# Fitting a nanobody to a lettuce cupin protein

The surface this nanobody covered in the models was built mostly from strands, with aromatic and other nonpolar side chains lying beside a cluster of acidic ones. It belonged to an (S)-ureidoglycine aminohydrolase cupin domain-containing protein from Lactuca.

Target sequence: MASLIISPPLISSSKRTKPEFKTSHSSTHGGGMIISMQRPLEEIYSIRVEKNVSKERLSELGVSKWSTWKTGKCNVPWDWHVDQLVYIEEGEVRVVPEGSERHMSFVAGDLVRYPKWFEADLWFNGYYQERYSFRAYGDD

Starting nanobody: QVQLQESGGGLVQAGGSLRLSCAASGNTISYFIMGWYRQAPGKEREFVAAITWSGRTSYADSVKGRFTISRDNAKNTVYLQMNSLKPEDTAVYYCASLQFNYWGQGTQVTVSS

All structures and binding effects here were computed, and none has been checked by experiment. Residues are numbered sequentially along each chain, without an antibody numbering scheme. Each mutant was made from, and compared with, the best design so far.

## 1. Phe32Met

The binder's Phe32, in CDR1, had no steady contact with the target. Replacing it with methionine was predicted to be neutral. The pose shifted, but Met32 found no lasting partner either, suggesting that this side chain mattered little to the interface.

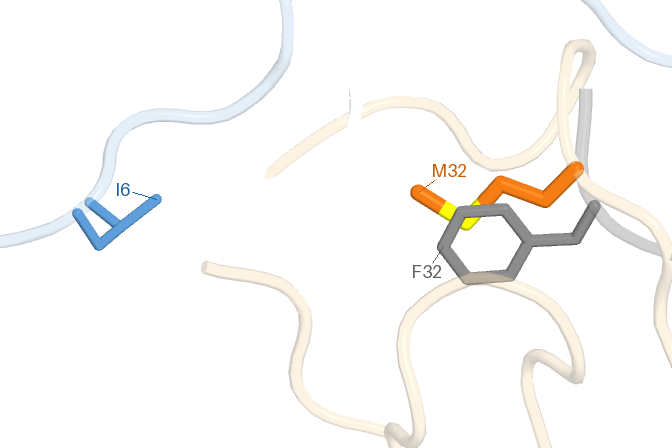
Phe32Met near target Ile6, with the old side chain in gray, the new one in orange and target residues in blue. Only one of the repeated predictions is pictured each time, with dashes for its possible hydrogen bonds; the description keeps to bonds found in a majority of the models.

## 2. Ser54Leu

Ser54, in CDR2, hydrogen-bonded to the target's Asp79 and Glu119. Leucine here was predicted to leave binding about the same. It kept the backbone bond to Asp79 and lay against both acids, while the binder's Trp53 lost its own backbone bond to Asp79. The added packing may have offset the missing polar contacts.

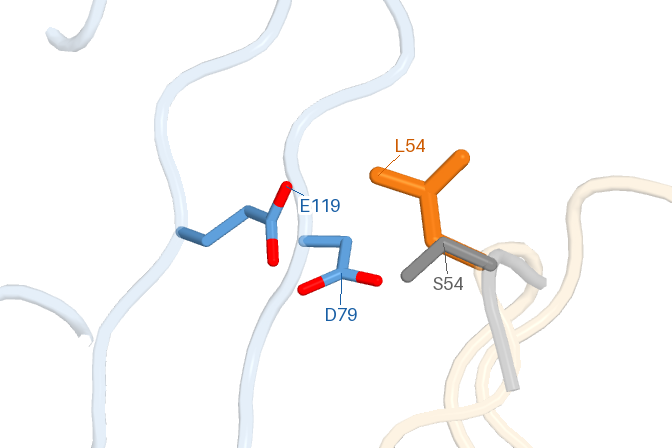
Ser54Leu with target Asp79 and Glu119, the old binder overlaid on the new pose.

## 3. Ser54Lys

Lysine put a positive charge in place of the same serine, beside the same acids. The predicted effect was neutral. Lys54 formed a salt bridge with target Glu119, and the binder's Arg56 gained one with Asp79, but positions 53 and 54 lost their hydrogen bonds to Asp79. This looked like an even trade.

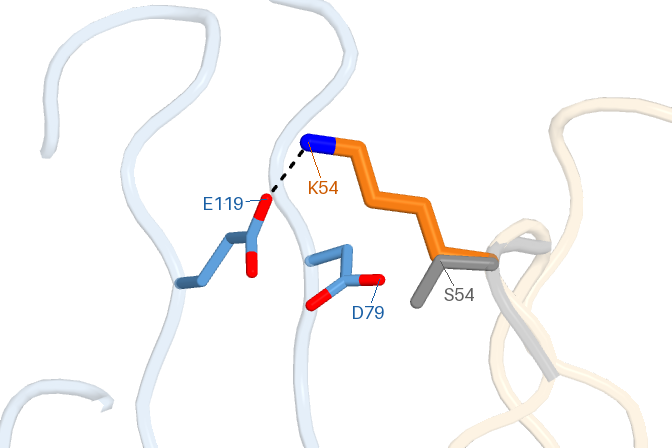
Ser54Lys with target Asp79 and Glu119, the old binder overlaid on the new pose.

## 4. Tyr31Trp and Leu98Tyr

Tyr31, in CDR1, rested against the target's His81. Leu98, in CDR3, touched Val76 and Trp78 and made a backbone hydrogen bond to Trp69. With tryptophan at 31 and tyrosine at 98, the mutant was predicted to bind worse. It could not be placed reliably on the target. Either larger ring might have crowded the interface, and their effects could not be separated.

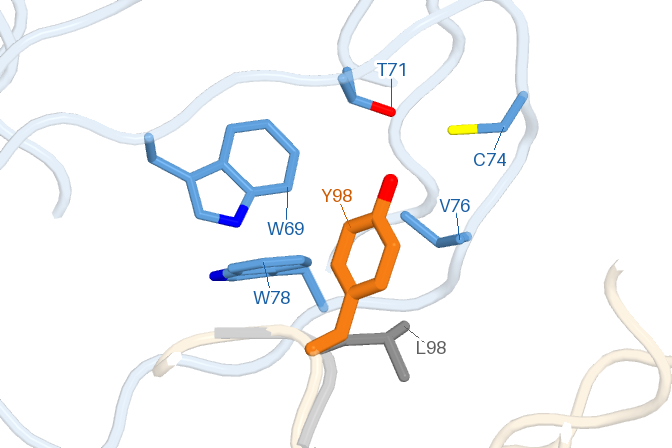
Leu98Tyr overlaid on the earlier pose, near target Trp69, Val76 and Trp78.

## 5. Ser54Tyr

Tyrosine replaced the small serine that bonded to target Asp79 and Glu119. Predicted binding hardly changed. In a shifted pose, Tyr54 kept the backbone bond to Asp79 and spread across that residue, Lys18, Trp117 and Glu119. There seemed to be room for a ring here, but no net reward.

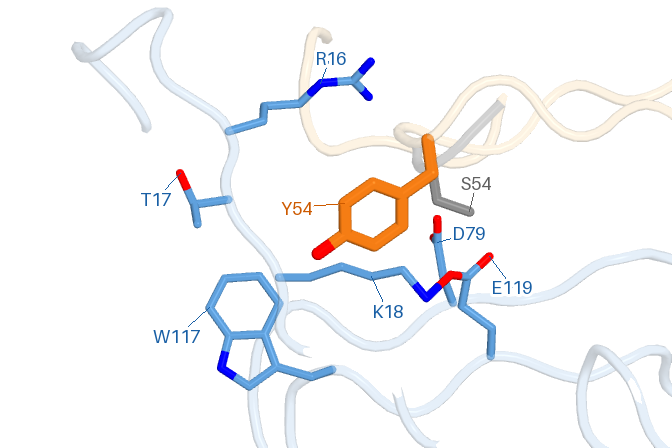
Ser54Tyr among target Lys18, Asp79, Trp117 and Glu119.

## 6. Thr52Arg and Ser54Thr

Thr52, in CDR2, sat against the target's Pro77, Trp78 and Asp79, hydrogen-bonding to the last. It became arginine, while neighboring Ser54, the partner of Asp79 and Glu119, became threonine. The pair was predicted to impair binding, and no dependable pose emerged. Since position 54 had tolerated larger changes, the long arginine was the likelier cause, though it was not tested alone.

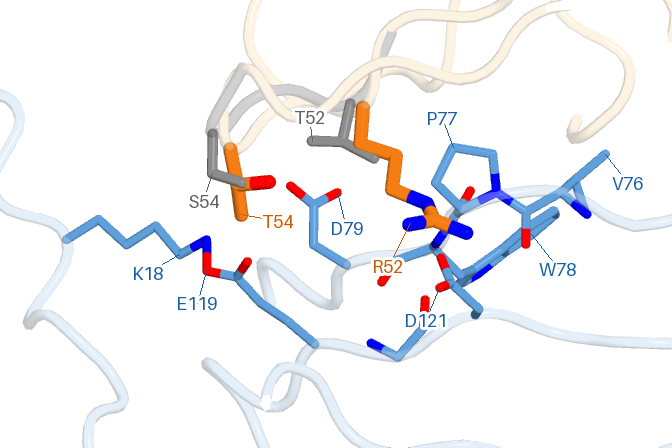
Thr52Arg and Ser54Thr overlaid on the earlier pose, near target Pro77, Trp78, Asp79 and Glu119.

## 7. Ile33Met

Ile33, in CDR1, leaned on the target's Trp78. Methionine in its place was predicted to be deleterious. The binding geometry became uncertain, perhaps because a longer, flexible chain could not reproduce the fit of compact, branched isoleucine.

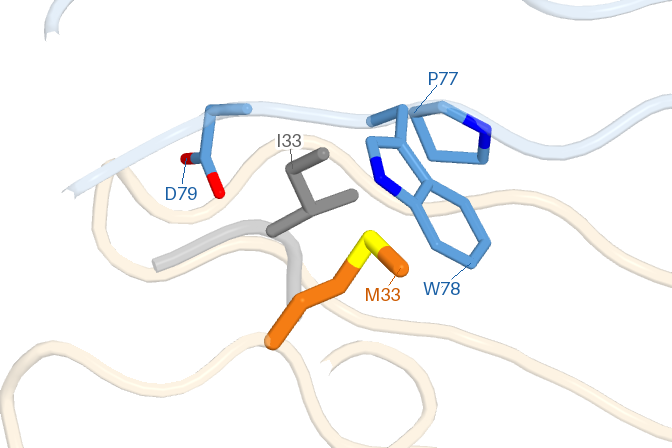
Ile33Met beside target Pro77, Trp78 and Asp79.

## 8. Ile33Trp

The same isoleucine facing target Trp78 was exchanged for tryptophan. This mutant was predicted to bind far worse, again without a trustworthy pose. Both replacements were hydrophobic, so shape and size probably mattered, with the bulkier side chain costing more.

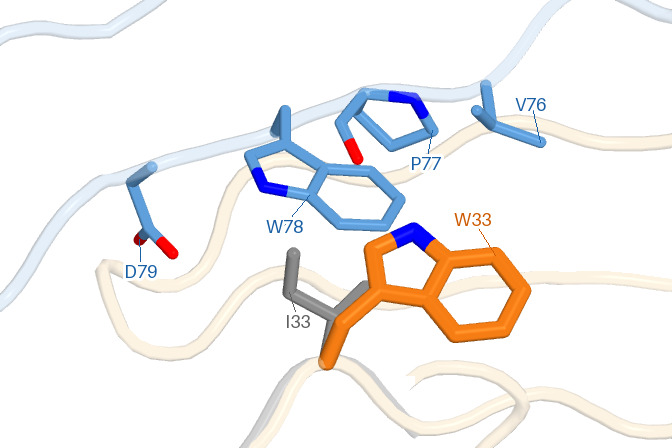
Ile33Trp overlaid on the earlier pose, near target Val76, Pro77, Trp78 and Asp79.

## 9. Tyr102Met

Tyr102, at the end of CDR3, made no persistent contact with the target. A methionine there was predicted to be neutral. Although the pose moved, Met102 also stayed out of the interface, which likely explained the indifference.

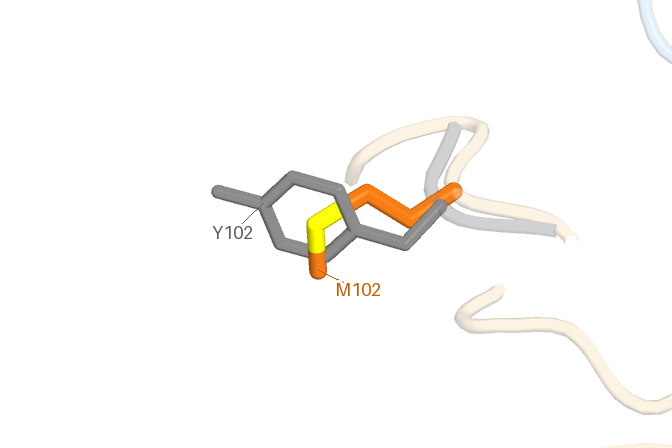
Tyr102Met with the old binder overlaid on the new pose and no target residue near enough to draw.

## 10. Arg56Gln

Arg56, in CDR2, formed salt bridges with the target's Glu98, Glu119 and Asp121, hydrogen-bonded to the backbone of Trp78 and Ala120, and touched Pro77. Substituting glutamine was predicted to impair binding. The models settled on no clear arrangement. Shorter and uncharged, glutamine presumably could not satisfy the acidic cluster.

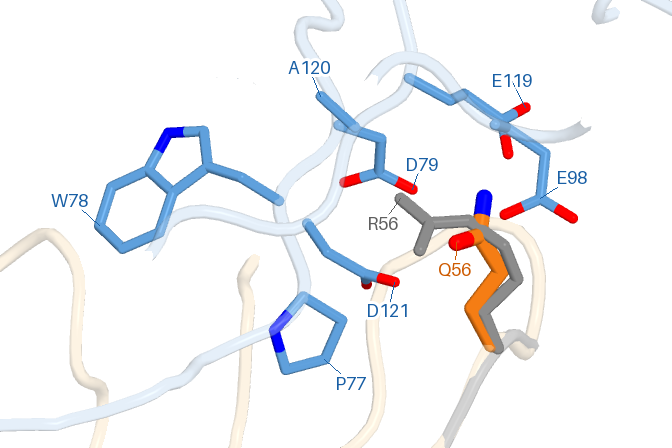
Arg56Gln overlaid on the earlier pose, near target Trp78, Glu98, Glu119, Ala120 and Asp121.

## 11. Ser58Gly

Ser58, in CDR2, lay against the target's Pro77. Trimming it to glycine was predicted to improve binding greatly, making this the best design so far.

Gly58 only grazed Pro77, and the nanobody repositioned. In CDR3, Gln99 gained a hydrogen bond to the target backbone at Asp79 and Phe100 reached His81, while Leu98 lost touch with Val76. Removing the side chain may have let the binder seat more comfortably, though these contacts did not fully explain so large a gain.

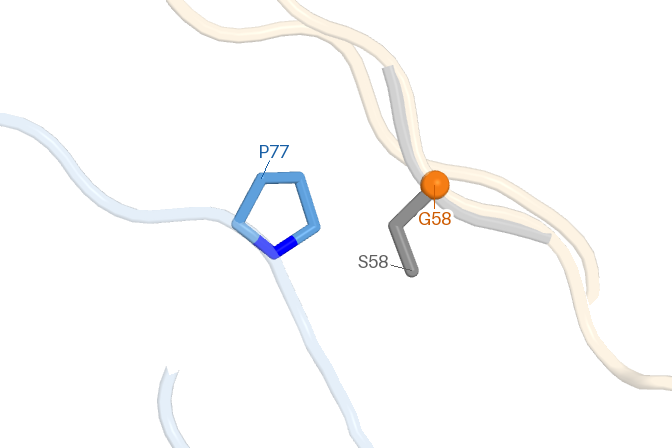
Ser58Gly beside target Pro77, the old binder overlaid on the new pose.

## 12. Trp53Ser and Gln99Asn

In the Gly58 design, CDR2's Trp53 hydrogen-bonded to target Asp79 and lay against it and Trp117. Gln99 touched Trp78 and bonded to Asp79 and Tyr132. Changing them to serine and asparagine, respectively, was predicted to be beneficial, and both were carried forward.

Ser53 kept the bonding to Asp79 and added a hydrogen bond and close contact with target His81. Asn99 retained only the Trp78 contact, and the binder's Phe100 left His81. A polar residue at 53 may have suited this spot, but neither replacement could be credited alone.

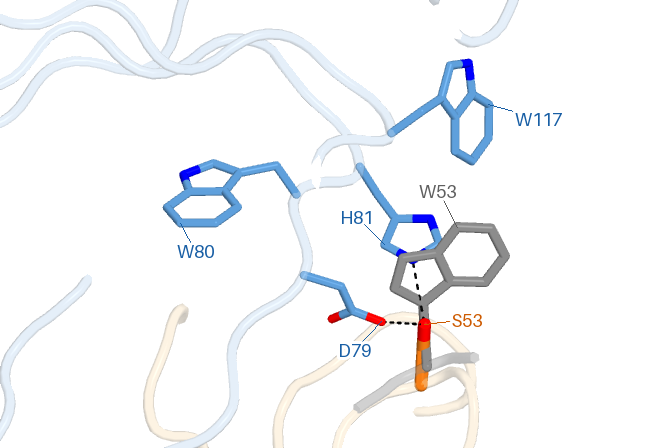
Trp53Ser with target Asp79, Trp80, His81 and Trp117.

## 13. Ser54Arg

In the updated design, Ser54 still bonded to target Glu119 and, through its backbone, to Asp79. Arginine was predicted to bind about equally well. It made a salt bridge with Glu119 but gave up the Asp79 bond, apparently the same sort of trade that lysine had made.

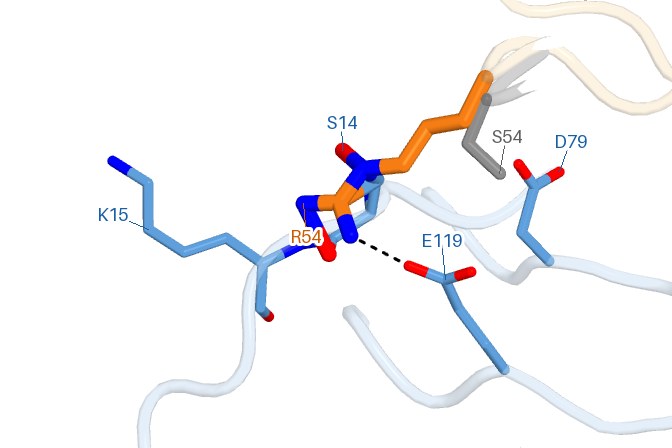
Ser54Arg near target Ser14, Lys15, Asp79 and Glu119.

## 14. Ser53Gln

The recently introduced Ser53, which hydrogen-bonded to target Asp79 and His81, was lengthened to glutamine. The mutant was predicted to bind better and became the best design so far.

Gln53 preserved those bonds, added one to the backbone of Asp79, and nestled against both residues. The binder's Tyr31 lost its His81 contact. The longer reach of the amide, which can both donate and accept hydrogen bonds, probably accounted for the gain.

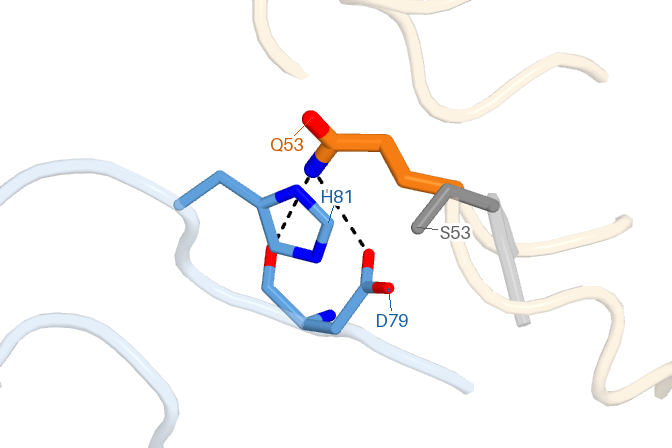
Ser53Gln with target Asp79 and His81.

## 15. Leu98Ser

In the Gln53 design, Leu98 sat against the target's Val76 and Trp78, with its backbone bonded to Trp69. Serine there was predicted to be strongly deleterious and left the pose unresolved. A small polar group likely could not cover this nonpolar patch.

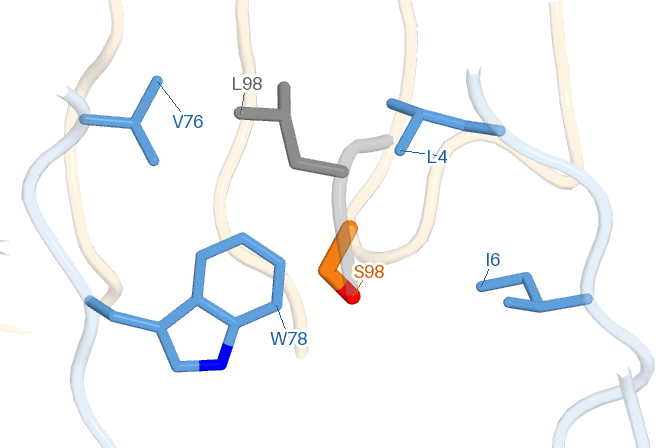
Leu98Ser overlaid on the earlier pose, near target Leu4, Ile6, Val76 and Trp78.

## 16. Thr52Asn

Thr52 now touched target Pro77, Trp78 and Asp79 without a hydrogen bond. With asparagine in its place, the nanobody was predicted to bind far worse.

Asn52 did bond to Asp79 but lost the Trp78 contact. As the pose shifted, the binder's Gln53 lost hydrogen bonds to Asp79, and Arg56 met Pro77 while Ala50 left it. The new bond seemed to come at the expense of the surrounding fit.

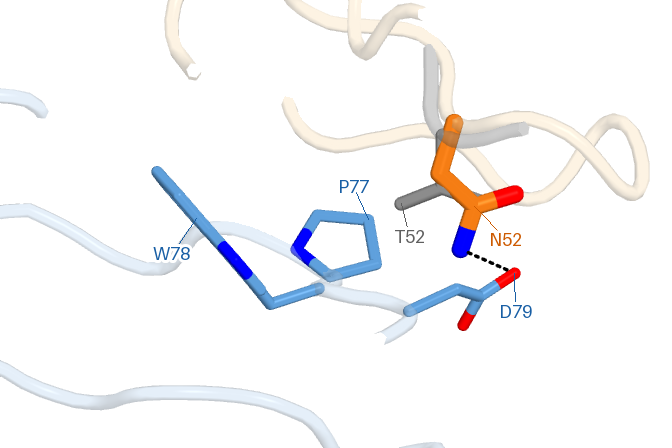
Thr52Asn with target Pro77, Trp78 and Asp79, the old binder overlaid on the new pose.

## What this target wants from a binder

The best design overall was mutant 14, which differed from the start by Trp53Gln, Ser58Gly and Gln99Asn. It was predicted to bind far better than the original, with a confidently modeled interface.

Final nanobody: QVQLQESGGGLVQAGGSLRLSCAASGNTISYFIMGWYRQAPGKEREFVAAITQSGRTGYADSVKGRFTISRDNAKNTVYLQMNSLKPEDTAVYYCASLNFNYWGQGTQVTVSS

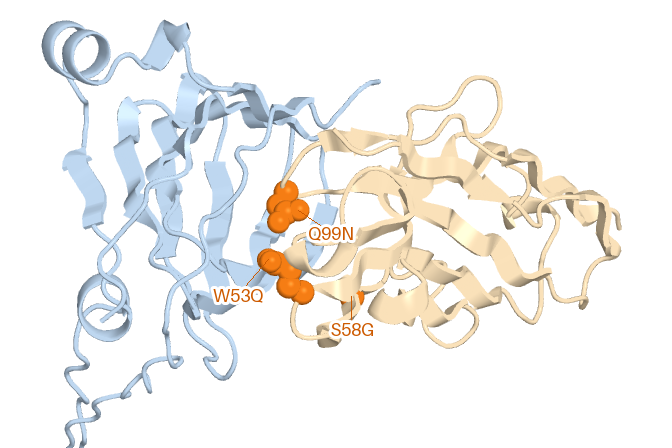
The final complex, with the target in pale blue, the binder in pale orange and the changed side chains as orange spheres.

The predictions favored close-fitting side chains around the target's Val76, Pro77 and Trp78: isoleucine at binder position 33, threonine at 52 and leucine at 98, with glycine at 58 leaving room by Pro77. On the polar side, they favored Gln53 for the target's Asp79 and His81, and a long, positive Arg56 for Glu98, Glu119 and Asp121.

Other contacts were not tested individually. The binder's Phe47 met target Cys74 and Val76, Ala50 met Pro77, Asn99 met Trp78, Phe100 met Ile6, Pro8 and Phe134, and Asn101 met Leu4 and Ile5.

Position 54 accepted varied side chains without predicted gain, and methionine made little difference at 32 or 102. The models argued against longer or bulkier residues at 33, removing the charge at 56, a small polar residue at 98, and disturbing the packing at 52, even in exchange for a new hydrogen bond.